The target was the multifunctional methyltransferase subunit Trm112 from Verticillium.

Target sequence: MKILSLNFLTCAVKACKSSTASYPLHPKDAELVQDEIELNEQMLLNVLPRLDWTALRTNATELGFPELPAEAPTAEALQSDEKTLKDLHHLLMETQILEGKLVCGNCGHEYAIREGIANFLLPSHLV

Starting nanobody, numbered sequentially along the chain: EVQLVESGGGLVQPGGSLRLSCAASGFSFSSNATIGWVRRAPGKGEELVAYILPKIGVTDYADSVKGRFTISADISKNTAYLQMNSLRVEDTAVYYCAKGADDFSLLFDHWGQGTLVTVSS

Computed backbone of the complex, before any changes:
């Protein structure tokens, strides 16, 4: 599972839909892999305004990355600074969770990650 | 009413290719929808093999299908696709298209009828 996907995922439990503590999900016992993926500047520019940067900083710290800057890079910085572009690509696209779990901060429900993808299939009474 | 209709399943030899389609109605791919492909092999549980967030183009794959399967979406047709290449016998399953319950959720609460993919020599 790409770190990019983690930034968009929310808790699937019905009771959590109105809670701010249900986002972001928190990785636990995460096994990370680094996969080489072709850089796509246009895709990163498209996704940049949709990122929750505070959530990304929280998750990156939890995964053992150096503290991210307090502010997201601007679109201009991505277009003009090769290091900023490559670092964002490496974090969002090339860093993946292979095994582990994602934990809701509101209800404590644990979403297993198996073979690179998260399982969000819940019993019907929690949906 | 949300509906998902899968098509494109069939019998194929190992190493072959298939393209599955999922025609969606009752919601728009221009929204914060999540579309997934879930498969169920005989005697096995459900496996999410790929998903896409069509509005922003975000995709993920199970390790078992990385490099062989490609998920895509056509927002104007409200249709998702799964291009399956280099098919293996273990890819034999019923493939379901699924919609996430909420904005960018991987909780799939609506499912199609499924399309059978059989990989056999």
């Amino acid at each position: 599972m790409k770190i990019l996907s983690l930034n968009f995922l929310t808790c699937a439990v019905k009771a959590c839909k109105s809670s701010t503590a249900s986002y972001p999900l928190h990785p636990k016992d995460a096994e990370l892999v680094q996969d080489e993926i072709e850089l796509n500047e246009q895709m990163l520019l498209n996704v940049l305004p949709r990122l929750d940067w505070t959530a990304l900083r929280t998750n990156a710290t939890e995964l053992g990355f150096p503290e991210l800057p307090a502010e997201a890079p601007t679109a201009e910085a991505l277009q003009s600074d090769e290091k900023t572009l490559k670092d964002l690509h490496h974090l969002l696209m090339e860093t993946q969770i292979l095994e582990g779990k994602l934990v809701c901060g509101n209800c404590g429900h644990e979403y297993a990650i198996r073979e690179g993808i998260a399982n969000f299939l819940l019993p019907s009474h929690l949906v | 009413e949300v509906q998902l209709v899968e098509s494109g399943g069939g019998l194929v030899q190992p190493g072959g290719s298939l393209r599955l389609s999922c025609a969606a109605s009752g919601f728009s791919f221009s929204s914060n929808a999540t579309i997934g492909w879930v498969r169920r092999a005989p005697g096995k549980g459900e496996e999410l093999v790929a998903y896409i967030l069509p509005k922003i183009g975000v995709t993920d794959y199970a390790d078992s299908v990385k490099g062989r399967f490609t998920i895509s979406a056509d927002i104007s047709k409200n249709t998702a696709y799964l291009q399956m290449n280099s098919l293996r016998v273990e890819d034999t399953a019923v493939y379901y298209c699924a919609k996430g319950a909420d904005d960018f959720s991987l909780l799939f609460d609506h499912w199609g009828q499924g399309t059978l993919v059989t990989v056999s020599s």

All structures and binding outcomes here were predicted by computer rather than measured.

## Design 1: D102W

In the nanobody's CDR3, D102 lay against the target's K17 and formed a salt bridge with it. With tryptophan there, the design was predicted to bind far worse than the start. No reliable binding pose emerged, probably because a bulky, neutral ring could not replace the charge pairing.

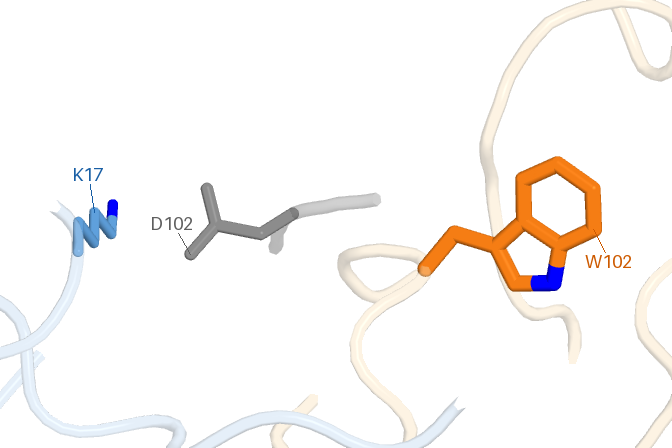
D102W laid onto the earlier pose near target K17, with the old side chain gray, the new one orange and target residues blue. Here and below, any dashes link polar atoms that lie close in one sampled model; the text goes by what most predictions agree on, which may be fewer bonds.

## Design 2: L53F

L53, in CDR2, rested on F8 in a target helix. Phenylalanine made a far better predicted binder, and this design became the running best. The new ring also met F8, while the binder's V58 lost touch with that residue and D102 stopped packing against target K17. A broader, aromatic surface may have suited F8 better than leucine did.

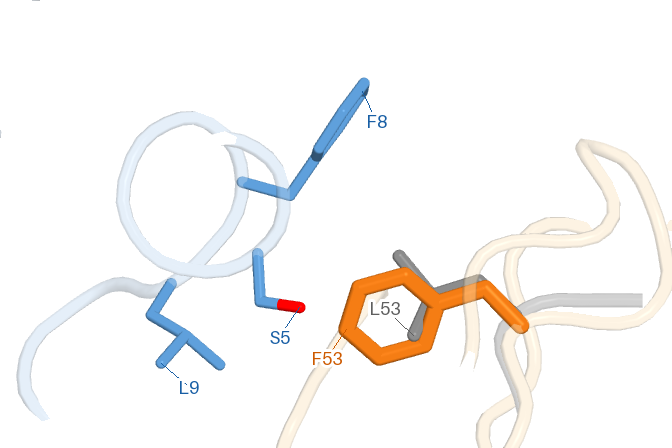
L53F with target residues S5, F8 and L9.

## Design 3: L106M

The CDR3 residue L106 nestled against the target's L9 and F120. Changing it to methionine was predicted to be damaging relative to the running best. Both contacts survived, D102 regained its packing on target K17, and the binder's K55 approached the similarly charged target R50. The contacts offered no clear explanation, though flexible methionine may have fitted less snugly.

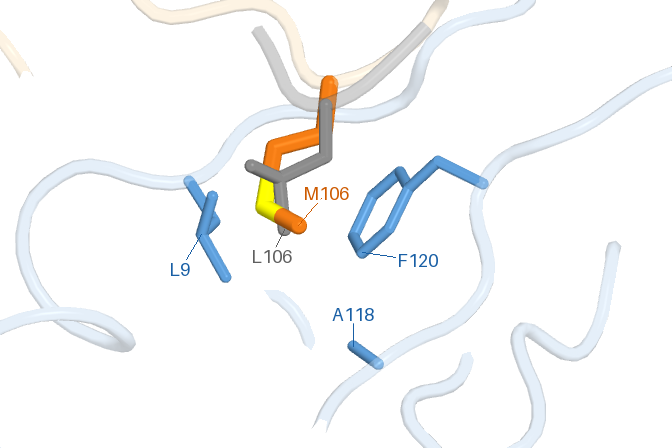
L106M beside the target's L9, A118 and F120.

## Design 4: F104D

F104 gave CDR3 its own aromatic contact with target F8. The aspartate design was predicted to bind much worse than the running best. D104 still reached F8, but the nanobody shifted and its K55 came close to target R50. A small, charged group was probably a poor partner for a nonpolar ring.

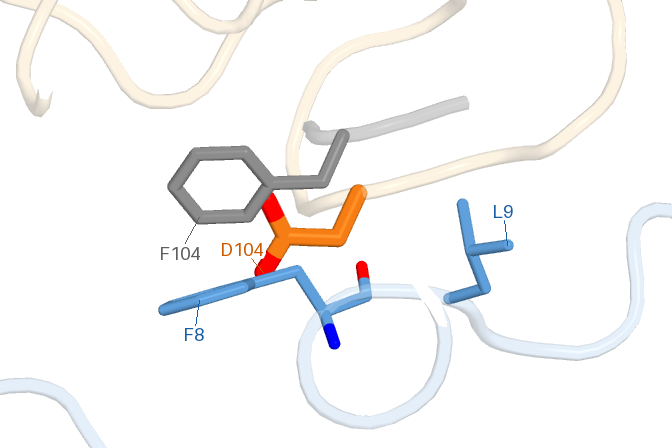
F104D near target F8 and L9.

## Design 5: F104L

Leucine offered a nonaromatic, hydrophobic replacement for the same F104 ring against target F8. The result was a far poorer predicted binder than the running best. The complex could not be modelled with confidence, suggesting that this position needed a ring's size or flatness as well as hydrophobicity.

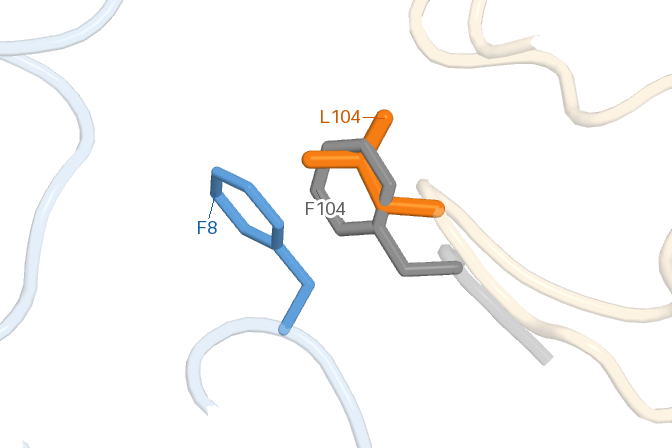
F104L next to target F8.

## Design 6: F53Y

This substitution added a hydroxyl to F53, the CDR2 ring touching target F8. It was predicted to be severely damaging, so the running best kept phenylalanine. The nanobody's placement became uncertain. Perhaps the hydroxyl had no room, or was buried without a hydrogen-bond partner.

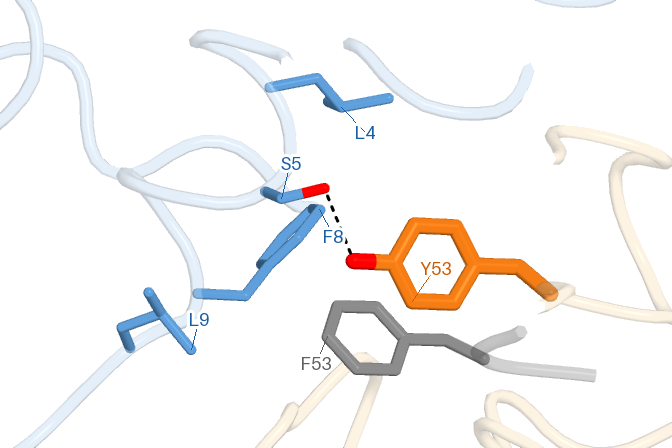
F53Y among target residues L4, S5, F8 and L9.

## Design 7: V58T

In the running best, V58 of CDR2 leaned on the target's helical L4. With threonine, the nanobody was predicted to bind far worse. No dependable pose was found. Since threonine has nearly valine's shape, the likely problem was a polar hydroxyl beside a hydrophobic partner.

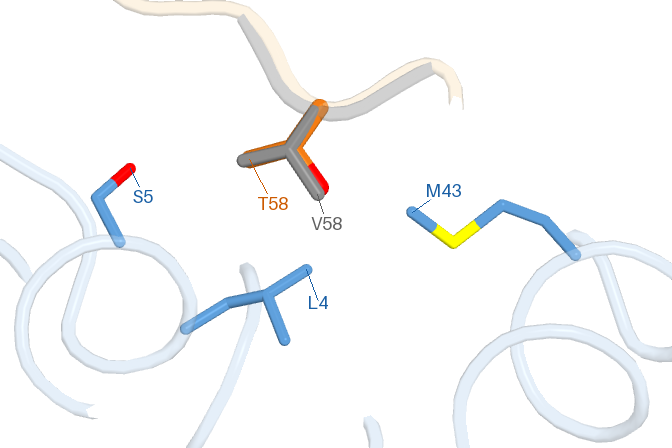
V58T laid onto the earlier pose, with target L4, S5 and M43.

## Design 8: Y51N

Y51 in CDR2 did two jobs, hydrogen bonding to target S5 and packing against target I117. Asparagine made a much poorer predicted binder than the running best. The hydrogen bond disappeared, N51 only grazed I117, and the pose moved. Although asparagine can form hydrogen bonds, it was probably too short for either job.

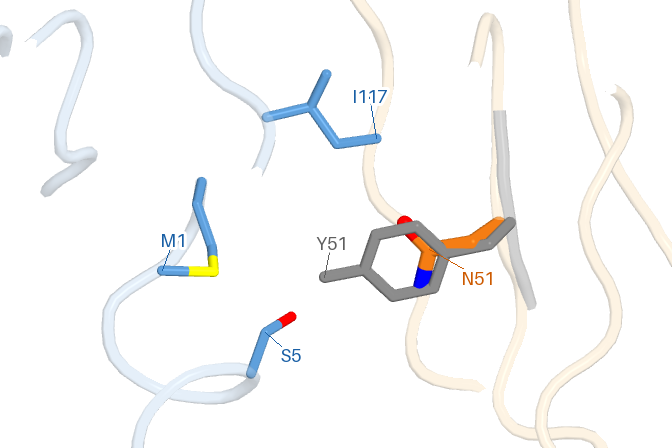
Y51N with the target's M1, S5 and I117.

## Design 9: I56K

The CDR2 residue I56 lay against target F8 and R50. Replacing it with lysine was predicted to be highly damaging to the running best. There was no trustworthy pose to inspect, but lysine plausibly gave up compact hydrophobic packing while bringing a positive charge toward the arginine.

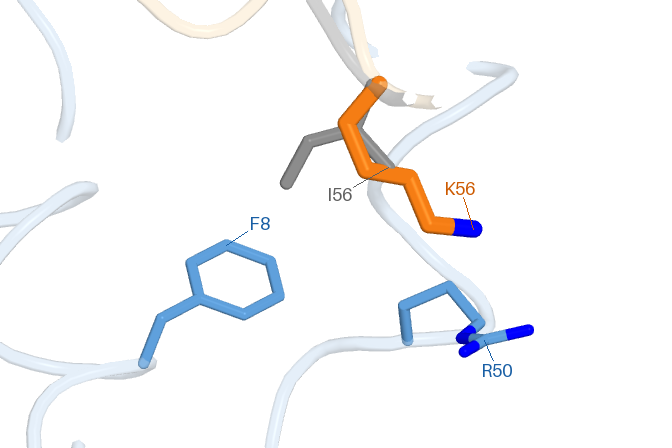
I56K beside target F8 and R50.

## Design 10: F104Y

Here a hydroxyl was added to F104, the CDR3 ring on target F8. The substitution was predicted to be advantageous and joined L53F in the running best. Y104 kept the F8 contact, consistent with a need for an aromatic ring, and the binder's K55 moved near target R50. No new hydrogen bond to the target appeared, so the contacts left the gain unexplained.

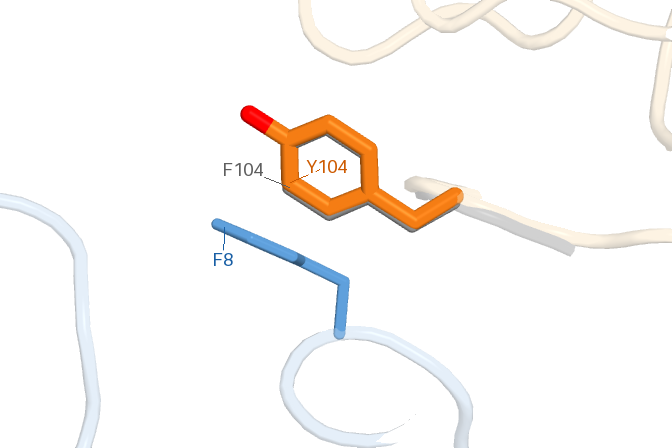
F104Y alongside target F8.

## Design 11: G57K

G57 in CDR2 made only glancing contact with target M43. The lysine design was predicted to bind worse than the running best. K57 was just as marginal at the interface, so contacts did not account for the drop. The loop may have relied on backbone angles that glycine adopts more easily.

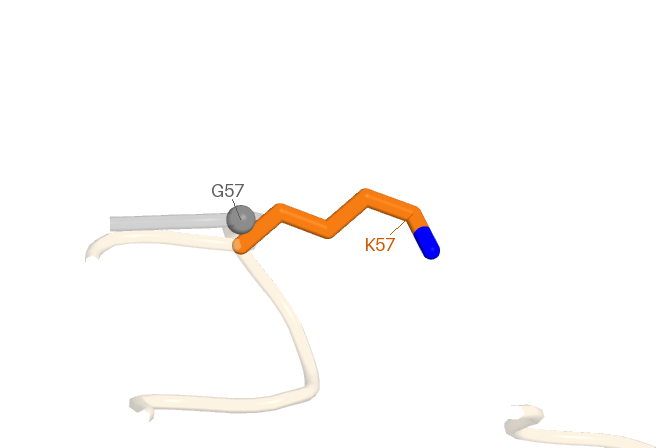
G57K, with no target residue close enough to draw.

## Design 12: V58H

At this stage, the binder's V58 touched both L4 and S5 on the target helix. Histidine produced a far poorer predicted binder than the running best. Yet H58 packed against target K2 and L4 and hydrogen bonded to S5. Together with the threonine result, this suggested a site suited to a small nonpolar group, where new contacts could not offset added polarity or bulk.

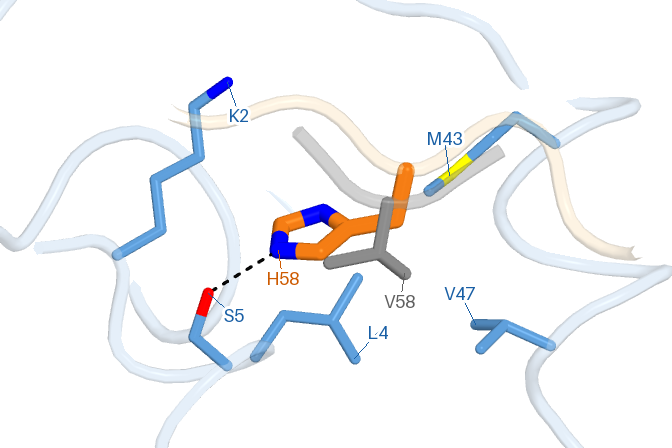
V58H amid target K2, L4, S5, M43 and V47.

## Design 13: L107T

L107 in CDR3 sat against A12 in a target loop. Threonine was predicted to be tolerated, with essentially no change, and the running best kept leucine. T107 traded that packing for a hydrogen bond to the backbone of target F120, which may have been an even exchange.

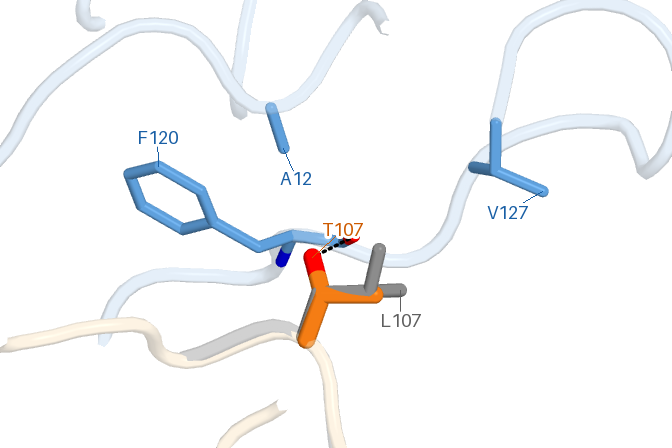
L107T with target A12, F120 and V127.

## Design 14: Y104R

Arginine replaced Y104, the running best's CDR3 partner for target F8. This design was predicted to bind much worse. R104 nevertheless touched F8, hydrogen bonded to its backbone, and formed a main-chain hydrogen bond with target T10. The binder's L48 and F108 also reached target F120. Apparently none of this made up for losing the aromatic ring.

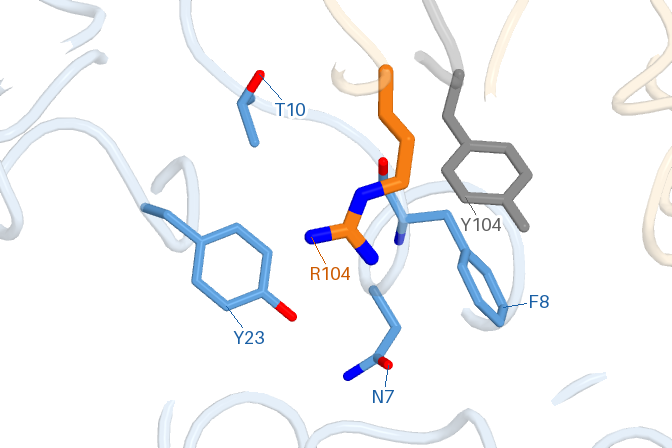
Y104R near the target's N7, F8, T10 and Y23.

## Design 15: L107I

This substitution changed the branching of L107, the CDR3 side chain on target A12. The design was predicted to bind about as well as the running best and was not carried forward. I107 held on to A12 and added target F120. Like threonine, it suggested a position fairly indifferent to exact shape.

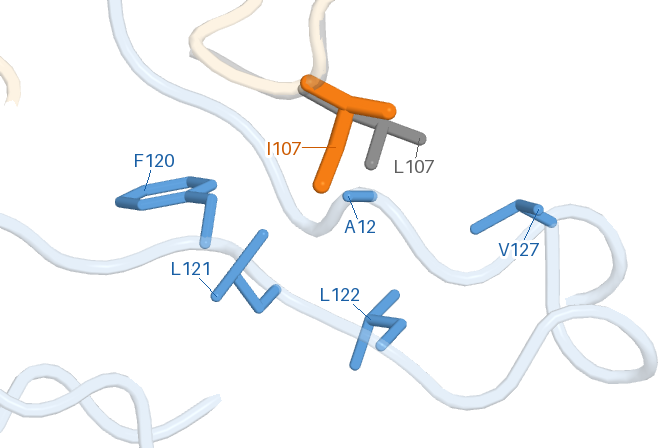
L107I with target A12, F120, L121, L122 and V127.

## Design 16: L106W

Tryptophan took the place of the binder's L106, which contacted target L9 and F120. The change was predicted to be very damaging to the running best. W106 touched target M1 and L9 but left F120, and the pose shifted. The binder also lost D102's salt bridge to K17 and L107's contact with A12. The large ring probably pushed CDR3 out of position.

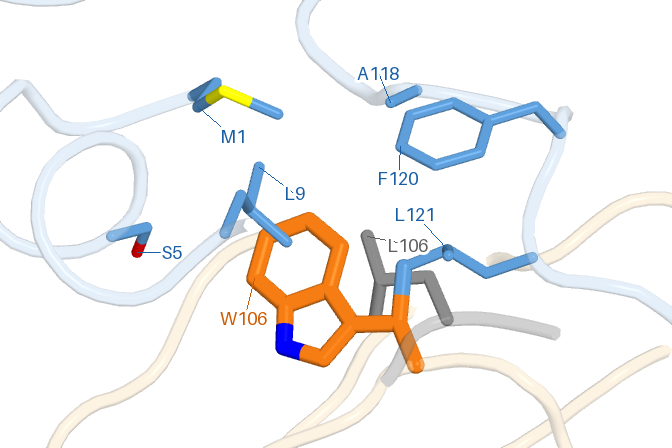
L106W among target M1, S5, L9, A118, F120 and L121.

## Design 17: A101R

A101 in CDR3 had no consistent contact with the target. With arginine, the nanobody was predicted to bind better, and it became the running best. R101 reached the backbone of target A12 and formed a hydrogen bond. That bond seemingly outweighed the cost of approaching the positively charged target K17, perhaps helped by the binder's neighbouring acidic D102.

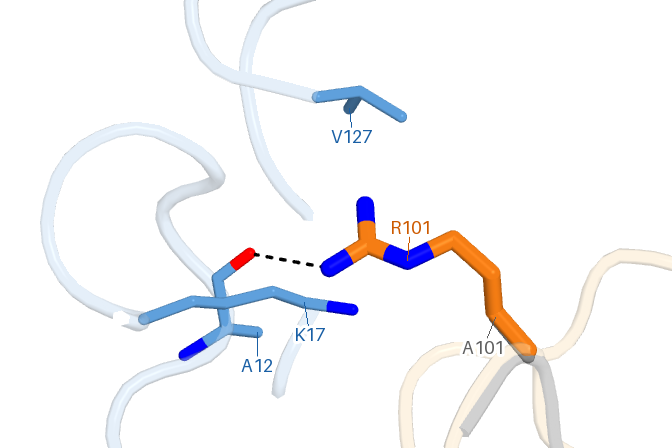
A101R beside target A12, K17 and V127.

## What the predictions favor

The best design overall carried L53F/A101R/F104Y. It was predicted to bind far better than the start, with a confidently modelled interface.

Final sequence: EVQLVESGGGLVQPGGSLRLSCAASGFSFSSNATIGWVRRAPGKGEELVAYIFPKIGVTDYADSVKGRFTISADISKNTAYLQMNSLRVEDTAVYYCAKGRDDYSLLFDHWGQGTLVTVSS

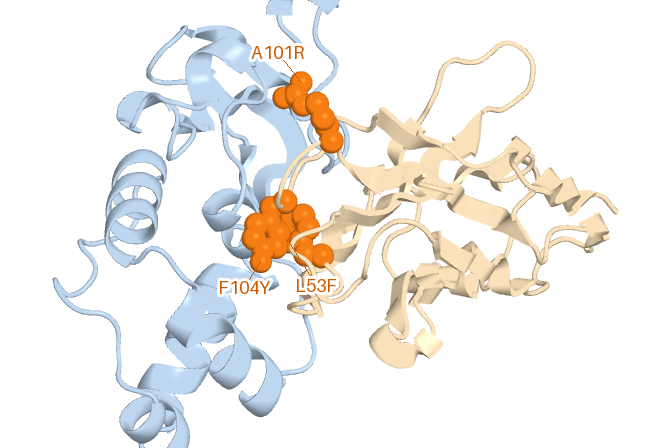
The final complex, with the target pale blue, the binder pale orange and side chains that differ from the start as orange spheres.

The predictions favor surrounding target F8 with phenylalanine at binder position 53, isoleucine at 56 and an aromatic ring, preferably tyrosine, at 104. Nearby, they favor a small nonpolar V58 against target L4, a long aromatic Y51 spanning target S5 and I117, and L106 against target L9 and F120. Among polar contacts, they favor an acidic D102 paired with target K17 and an R101 that reaches the target backbone at A12. The binder's T59, D60, D63 and K66 also made polar contacts but were never varied.

Predicted binding suffered with a hydroxyl at binder position 53, lysine at 56 or in place of G57, polar residues at 58, and nonaromatic residues at 104. It also fell with asparagine at 51, tryptophan at 102, or methionine or tryptophan at 106. Position 107 was more forgiving, accepting both threonine and isoleucine. Overall, the predictions favor well-fitted hydrophobic and aromatic side chains around the target's L4, F8 and L9 over simply adding more contacts.